User: This nanobody is designed against a bacterial HigA family addiction module antidote protein. How does the starting design sit on it?

Target: MEKLRNITPGEILLEEFLIPLEISQYRLSKDLEIPQTRVSEIIKGNRRISADTAVRLSAYFGNSAKFWLGLQDDYDIENEMSEKSNEVKRIIRIRKVKEKIKTANDEIF

Starting nanobody: QLQLVESGGGLVQAGGSMRLSCAASRNIIDFLVGWHRQAPGKQRELVAKITQGIVRYADSVKGRFTISRDNTKNTVYLQMNSLKVEDTAVYYCAARDFGTSEDYWGQGTQVTVSS

Predicted complex (target, then binder):
């Protein structure tokens, strides 16, 4: 099955926020009061966006912290589904699901 | 609630071109939008996806298909060039909300490539 390379939260930060607004990674690190290495590692896809970083990005750019955490969650879930598809398929769904639990069918994006 | 409506499908000869449109009922700036396709007897596959500034393509369509968006019309396009019989499928537009991770699907449009 052919699949597209996942888009990391760092790619979104760089391509959709920093570059269009002409904000350097150094300036971002100073304005968020976080280490420059944290910024660079997130941009490179080598570090997750933590809740602390998401709140700082939200305060800075004006979007929600859940926007940033949602990007990270989607990326992590899609990677996990790709890597462990057979293991997940072996998990037997509980025979009765209580009505307060909403079931979902996730698609790989 | 987001509604997606695909259009532009039909019959085309191999080597030809076709453009699909996906009209959204509201702005989709904060969405990841993708074109999926499902050929008879096959599983649905993602062929292209776009954010506000990033695009990705499946290897089977690179260099032939181009995804683009027009935010003023809340519309995403799939330009398909150099079409092959293997591209015959129902093409679906889908969108994922970044903040909620909810997925929305169109009804699909048939693309048939004849030799």
């Amino acid at each position: 099955m052919e699949k597209l390379r996942n888009i990391t939260p760092g790619e979104i930060l760089l391509e959709e926020f920093l570059i269009p607004l002409e904000i350097s990674q150094y300036r971002l690190s100073k304005d968020l009061e976080i280490p420059q290495t944290r910024v660079s590692e997130i941009i490179k896809g080598n570090r997750r966006i933590s809740a602390d970083t998401a709140v700082r990005l939200s305060a800075y750019f004006g979007n929600s912290a859940k926007f940033w955490l949602g990007l990270q969650d989607d990326y992590d879930i899609e990677n996990e589904m790709s890597e462990k598809s057979n293991e997940v398929k072996r998990i037997i769904r509980i025979r009765k699901v209580k009505e307060k639990i909403k079931t979902a069918n996730d698609e790989i994006f | 609630q987001l509604q997606l409506v695909e259009s532009g499908g039909g019959l085309v000869q191999a080597g030809g071109s076709m453009r699909l449109s996906c009209a959204a009922s509201r702005n989709i700036i904060d969405f990841l939008v993708g074109w999926h396709r499902q050929a008879p007897g096959k599983q649905r596959e993602l062929v292209a996806k776009i954010t506000q500034g990033i695009v990705r393509y499946a290897d089977s369509v690179k260099g032939r298909f181009t995804i683009s968006r027009d935010n003023t019309k809340n519309t995403v396009y799939l330009q398909m060039n150099s079409l092959k019989v293997e591209d015959t499928a129902v093409y679906y537009c889908a969108a994922r909300d970044f903040g909620t991770s909810e997925d929305y699907w169109g009804q699909g449009t048939q693309v048939t490539v004849s030799s």

Expert: Its CDR2 loop lies against the target's Ile7 and the helix bearing Glu11, Ile12 and Glu16. CDR3 reaches the target's helical Phe67 and Leu71, while several binder residues surround the target's terminal Phe109. Numbering runs sequentially along each chain, without an antibody scheme. All structures and binding outcomes here are computed, not measured.

User: What happens on changing the binder's Ile54 to Trp?

Expert: The mutant ranks lower than the start. Ile54, in CDR2, rests against the target's Ile7, Glu11, Ile12 and Glu15. The mutant has no reliable pose, but tryptophan may be too bulky there.

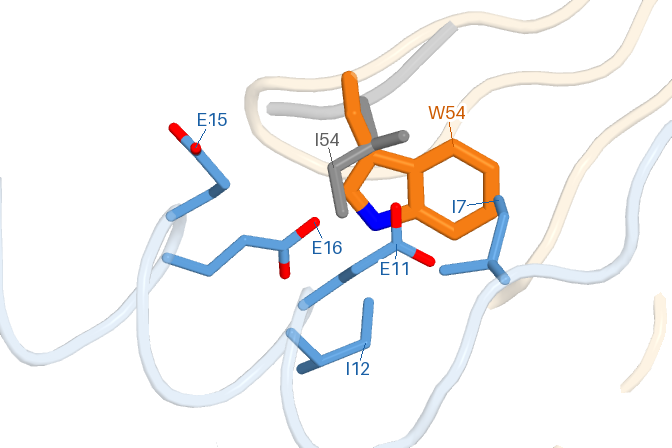
Ile54 to Trp, overlaid on the earlier pose, with the old side chain gray, the new one orange and target residues, including Ile7 and Ile12, blue. Dashes in these pictures mark polar contacts in a single prediction; the discussion ignores those that don't recur across predictions.

User: And Gly34 to Met, in CDR1?

Expert: It is predicted to bind more weakly. Gly34 only grazes the target's Phe109. Methionine might crowd that ring, though its placement is uncertain.

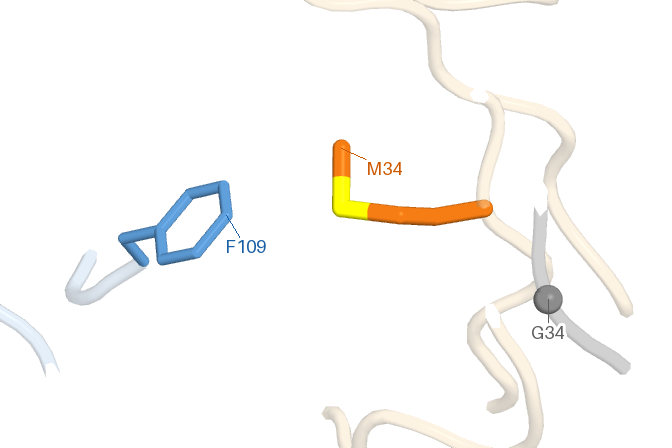
Gly34 to Met beside the target's Phe109.

User: What about Arg56 to Tyr, in CDR2?

Expert: This ranks lower. Arg56 lies against the target's Leu4 and Ile7 and, despite the like charge of nearby Arg5, forms a salt bridge with Glu11. No dependable pose emerges, but neutral tyrosine cannot supply that bridge.

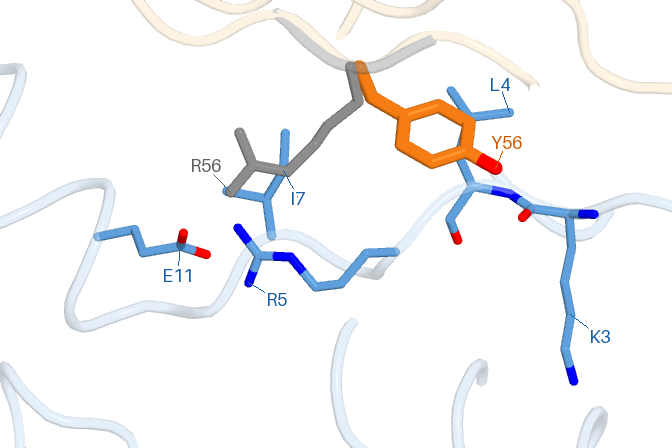
Arg56 to Tyr, overlaid on the earlier pose, near target Leu4, Ile7 and Glu11.

User: Gly53 to Tyr together with Ile54 to Met?

Expert: The pair ranks lower. Gly53's backbone hydrogen-bonds to the target's Glu16, next to Ile54's packing site. Either change could disturb this part of CDR2, and the new arrangement is unresolved.

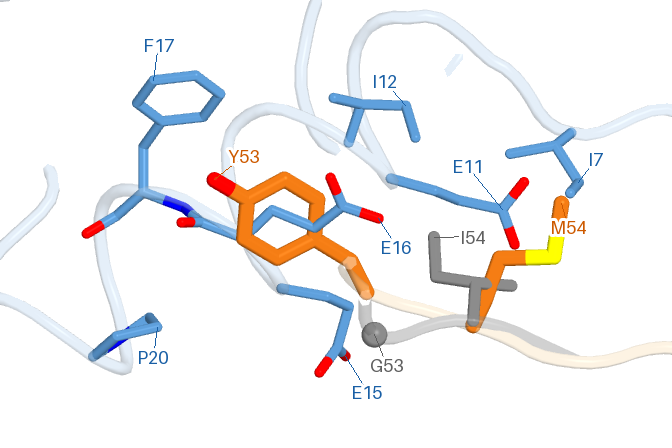
Gly53 to Tyr and Ile54 to Met, overlaid on the earlier pose, near target Ile12 and Glu16.

User: How does Gly99 to Ser fare in CDR3?

Expert: Weaker binding is predicted. Gly99 just brushes the target's Lys66, and the mutant cannot be placed reliably, so the contacts leave this unexplained.

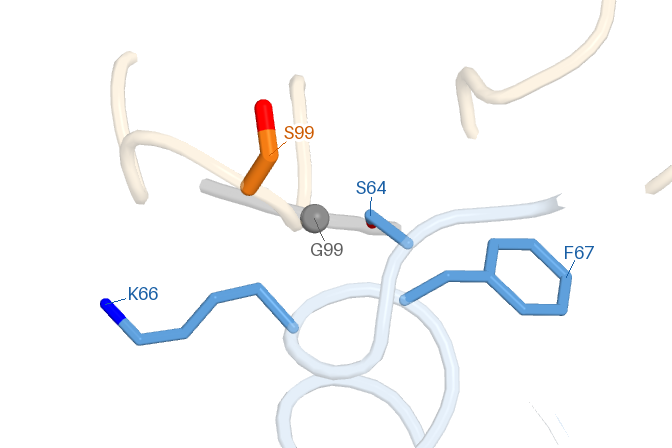
Gly99 to Ser with the target's Ser64, Lys66 and Phe67.

User: And next door, Phe98 to Arg?

Expert: It ranks lower. Phe98 sits against the target's Phe67 and Leu71, a hydrophobic patch that probably suits a charged side chain poorly. Where arginine would settle is unclear.

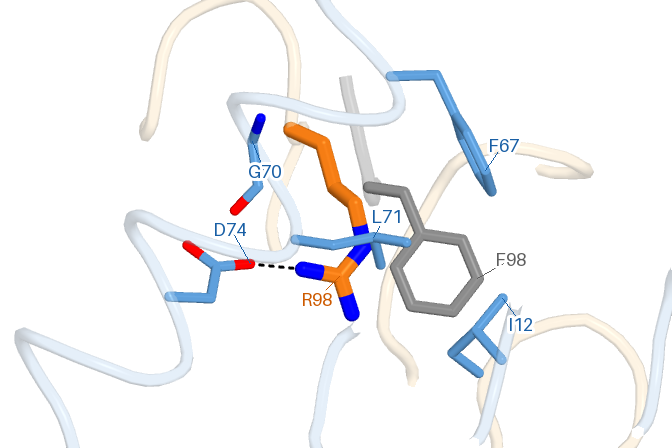
Phe98 to Arg near the target's Phe67 and Leu71.

User: What does Lys49 to Asn do in CDR2?

Expert: Predicted binding weakens. Lys49 stretches along the target's Leu4, Ile7 and Phe109, hydrogen-bonding to the Phe109 backbone. Asparagine is probably too short for this, although no trustworthy pose confirms it.

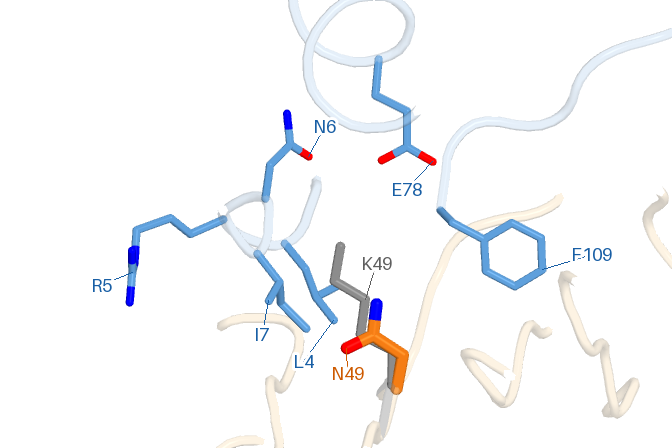
Lys49 to Asn, overlaid on the earlier pose, near target Leu4, Ile7 and Phe109.

User: Ile54 to Ser combined with Asp103 to Glu?

Expert: This mutant ranks lower. Serine offers less nonpolar surface to the target's Ile7 and Ile12, while glutamate lengthens a CDR3 side chain already touching the target's Phe109. Either could matter, and the resulting geometry is uncertain.

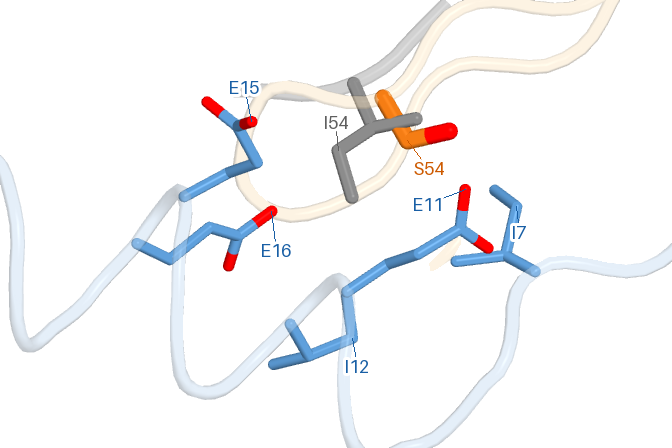
Ile54 to Ser, overlaid on the earlier pose, near target Ile7 and Ile12.

User: How about Gly34 to Gln with Phe98 to Trp?

Expert: Together they rank lower. Both add bulk, one beside the target's Phe109 and the other against its Phe67 and Leu71. Crowding is plausible, but there is no firm pose, and neither change is tested alone.

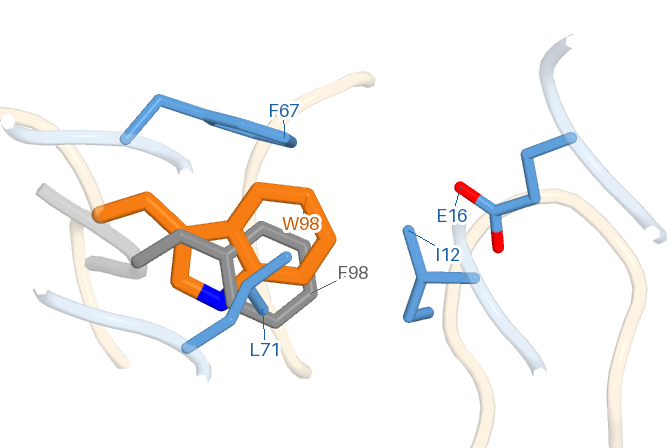
Phe98 to Trp, overlaid on the earlier pose, near target Phe67 and Leu71.

User: And Arg96 to Met, in CDR3?

Expert: It is predicted to bind more weakly. Arg96 forms a salt bridge with the target's Glu78, hydrogen-bonds to its Glu107 backbone and touches its Phe109. The mutant's placement is doubtful, but methionine's inability to replace those polar interactions may explain the drop.

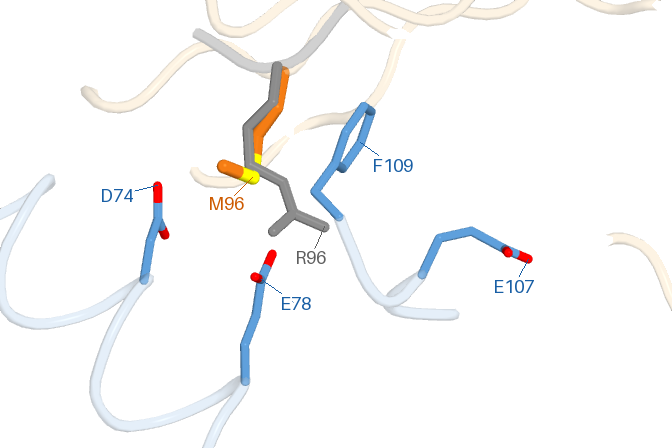
Arg96 to Met, overlaid on the earlier pose, near target Glu78, Glu107 and Phe109.

User: What about Phe98 to Ala?

Expert: It ranks lower, leaving the start as the best design so far. No clear pose results, but a methyl group presumably cannot cover the target's Phe67 and Leu71 as the ring does.

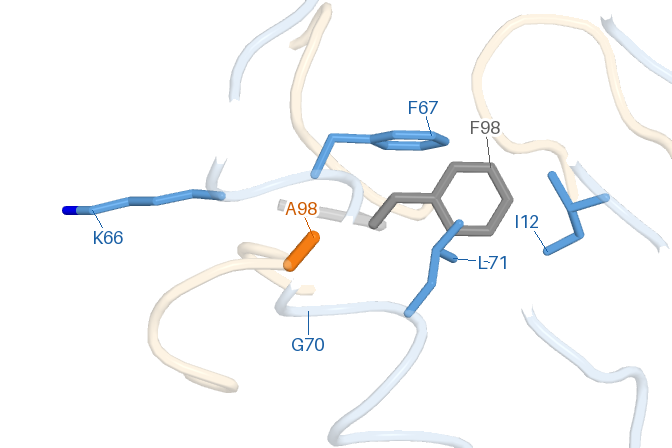
Phe98 to Ala with the target's Phe67 and Leu71.

User: And Thr51 to Leu, in CDR2?

Expert: It ranks far higher and becomes the best design so far. Thr51 touches the target's Ile12 and hydrogen-bonds to Glu16. Leucine gives up that bond but reaches both Ile7 and Ile12, suggesting that hydrophobic packing matters more here. The binder's Gln52 also gains contact with target Ile12 and Phe17, and the binder's Asp30 gains a hydrogen bond to target Asn63.

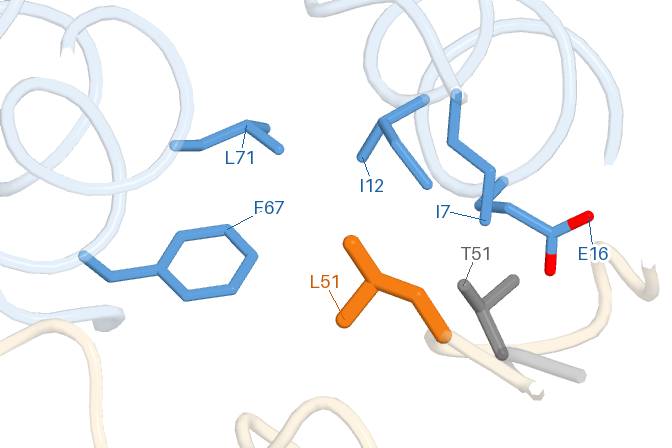
Thr51 to Leu among the target's Ile7, Ile12 and Glu16.

User: Keeping Leu51, what about Asp30 to Thr with Arg96 to Thr?

Expert: That ranks far lower. Asp30, in CDR1, meets the target's Asn63 and Phe67, while Arg96 now pairs with the target's Asp74 and touches Phe109. The mutant lacks a convincing pose; losing either residue's polar interaction could contribute.

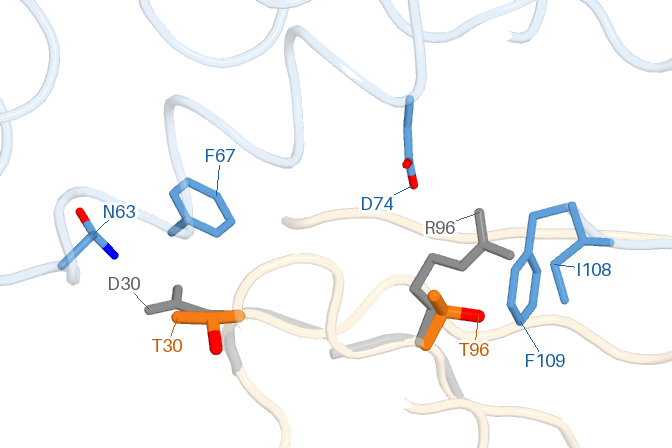
Asp30 to Thr and Arg96 to Thr, overlaid on the earlier pose, near target Asn63 and Asp74.

User: Leu32 to Trp, in CDR1?

Expert: Much weaker binding is predicted. Leu32 helps enclose the target's Phe109. Tryptophan's position is unsettled, but its double ring may take up space that Phe109 needs.

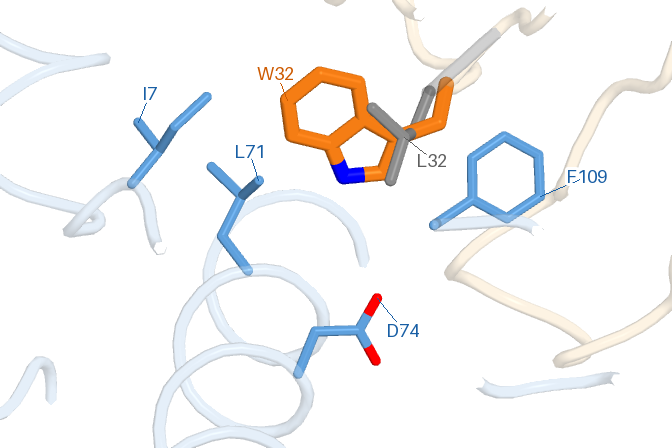
Leu32 to Trp near the target's Leu71 and Phe109.

User: How does Gln52 to Phe fare in CDR2?

Expert: It is predicted to bind more tightly, and Phe52 is kept alongside Leu51. The ring retains glutamine's contacts with the target's Ile12, Glu16 and Phe17 and adds Phe67, plausibly linking nonpolar surfaces on two helices. Elsewhere, binder Arg96 regains its hydrogen bond to the target's Glu107 backbone, while binder Asp30 loses its bond to Asn63.

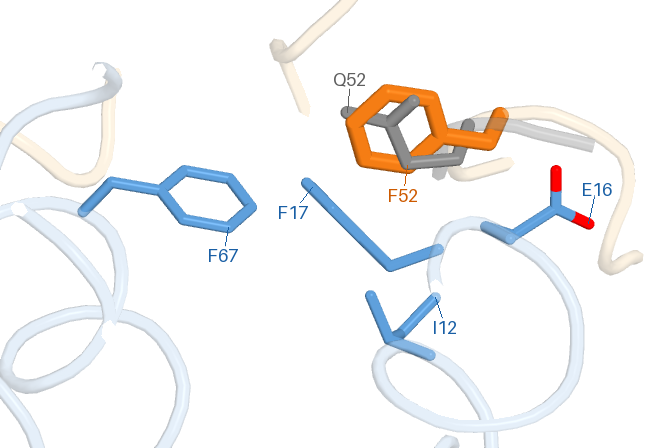
Gln52 to Phe among the target's Ile12, Glu16, Phe17 and Phe67.

User: What about Asp30 to Glu with Gly99 to Thr?

Expert: The mutant ranks higher, and both changes carry forward. The longer Glu30 restores the hydrogen bond to the target's Asn63 while still touching Phe67. Thr99 rests against the target's Lys66 and Phe67, which glycine only skims. Either gain may help, although binder Leu51 loses contact with target Ile7.

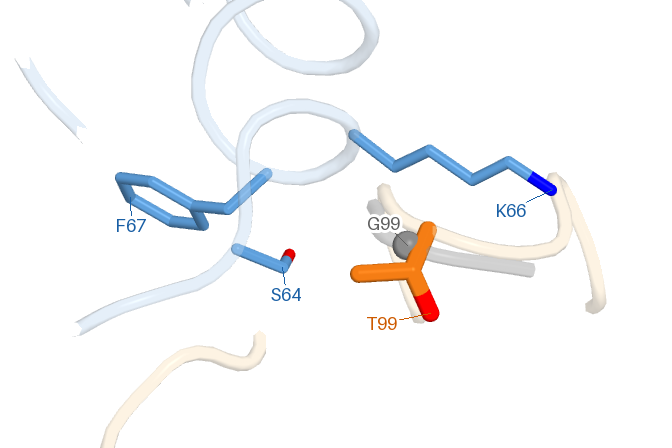
Gly99 to Thr beside the target's Ser64, Lys66 and Phe67.

User: And Arg56 to Phe?

Expert: It ranks far lower than the best design so far. Phenylalanine still touches the target's Leu4 and Arg5, but loses the Glu11 salt bridge, the hydrogen bond to Arg5's backbone and the Ile7 contact. Binder Leu46 and Lys49 also lose some packing. These losses apparently outweigh removing a positive charge beside Arg5.

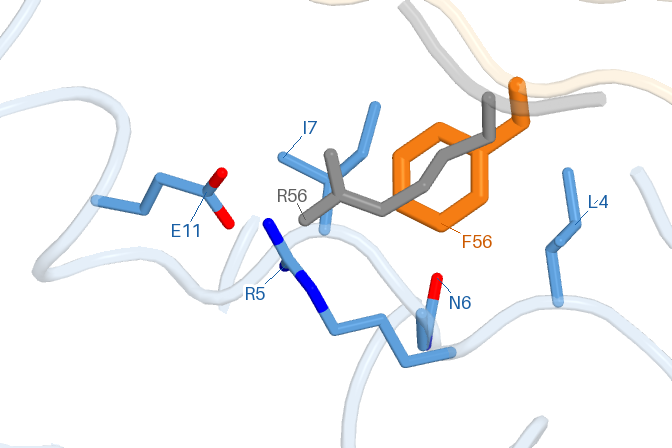
Arg56 to Phe near the target's Leu4, Arg5, Ile7 and Glu11.

User: Leu51 to Arg together with Phe52 to Leu?

Expert: The pair is predicted to bind much more weakly. Arg51 keeps the target's Ile12 and reaches Leu71, but brings charge into nonpolar surroundings. Leu52 loses the target's Phe17 and Phe67. The binder's Glu30 and Arg96 also lose their bonds to target Asn63 and Asp74, respectively. Either change could be responsible.

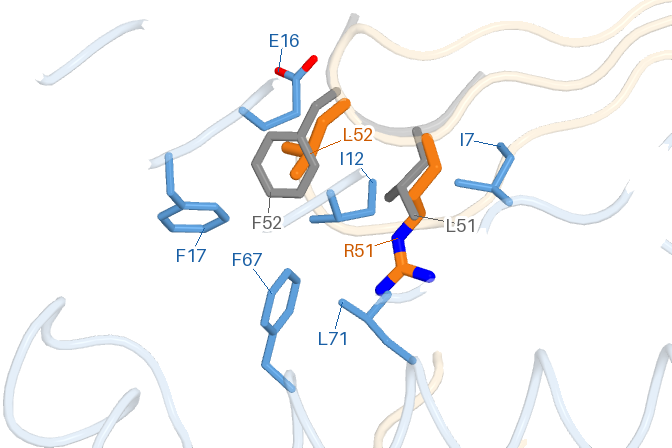
Leu51 to Arg and Phe52 to Leu near target Ile12, Phe17, Phe67 and Leu71.

User: Which design is best overall?

Expert: The one combining Asp30 to Glu, Thr51 to Leu, Gln52 to Phe and Gly99 to Thr. It ranks far higher than the start, with a confidently predicted interface.

Final nanobody: QLQLVESGGGLVQAGGSMRLSCAASRNIIEFLVGWHRQAPGKQRELVAKILFGIVRYADSVKGRFTISRDNTKNTVYLQMNSLKVEDTAVYYCAARDFTTSEDYWGQGTQVTVSS

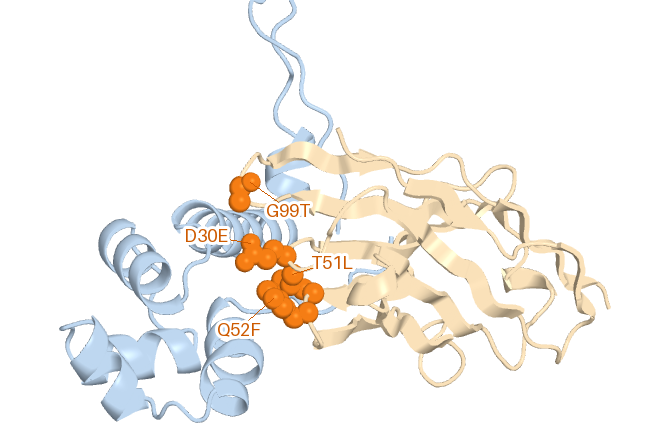
The final complex, with the target pale blue, the binder pale orange and side chains differing from the start as orange spheres.

User: What does this target want from a binder?

Expert: The predictions favor well-fitted hydrophobic side chains against its helices: binder Leu51, Phe52 and Ile54 around target Ile12, and binder Phe98 over target Phe67 and Leu71. They also favor long, positively charged side chains, with Lys49 reaching the target's Phe109 backbone, Arg56 its Glu11 and Arg96 its Asp74. The binder's Glu30 and Thr99 are supported only as a pair.

On the binder, the predictions argue against extra bulk at 32 and 34, near the target's Phe109, and against tryptophan at 54. They also disfavor the neutral replacements tried at 49, 56 and 96, and trading Phe98's ring for a tiny or charged side chain.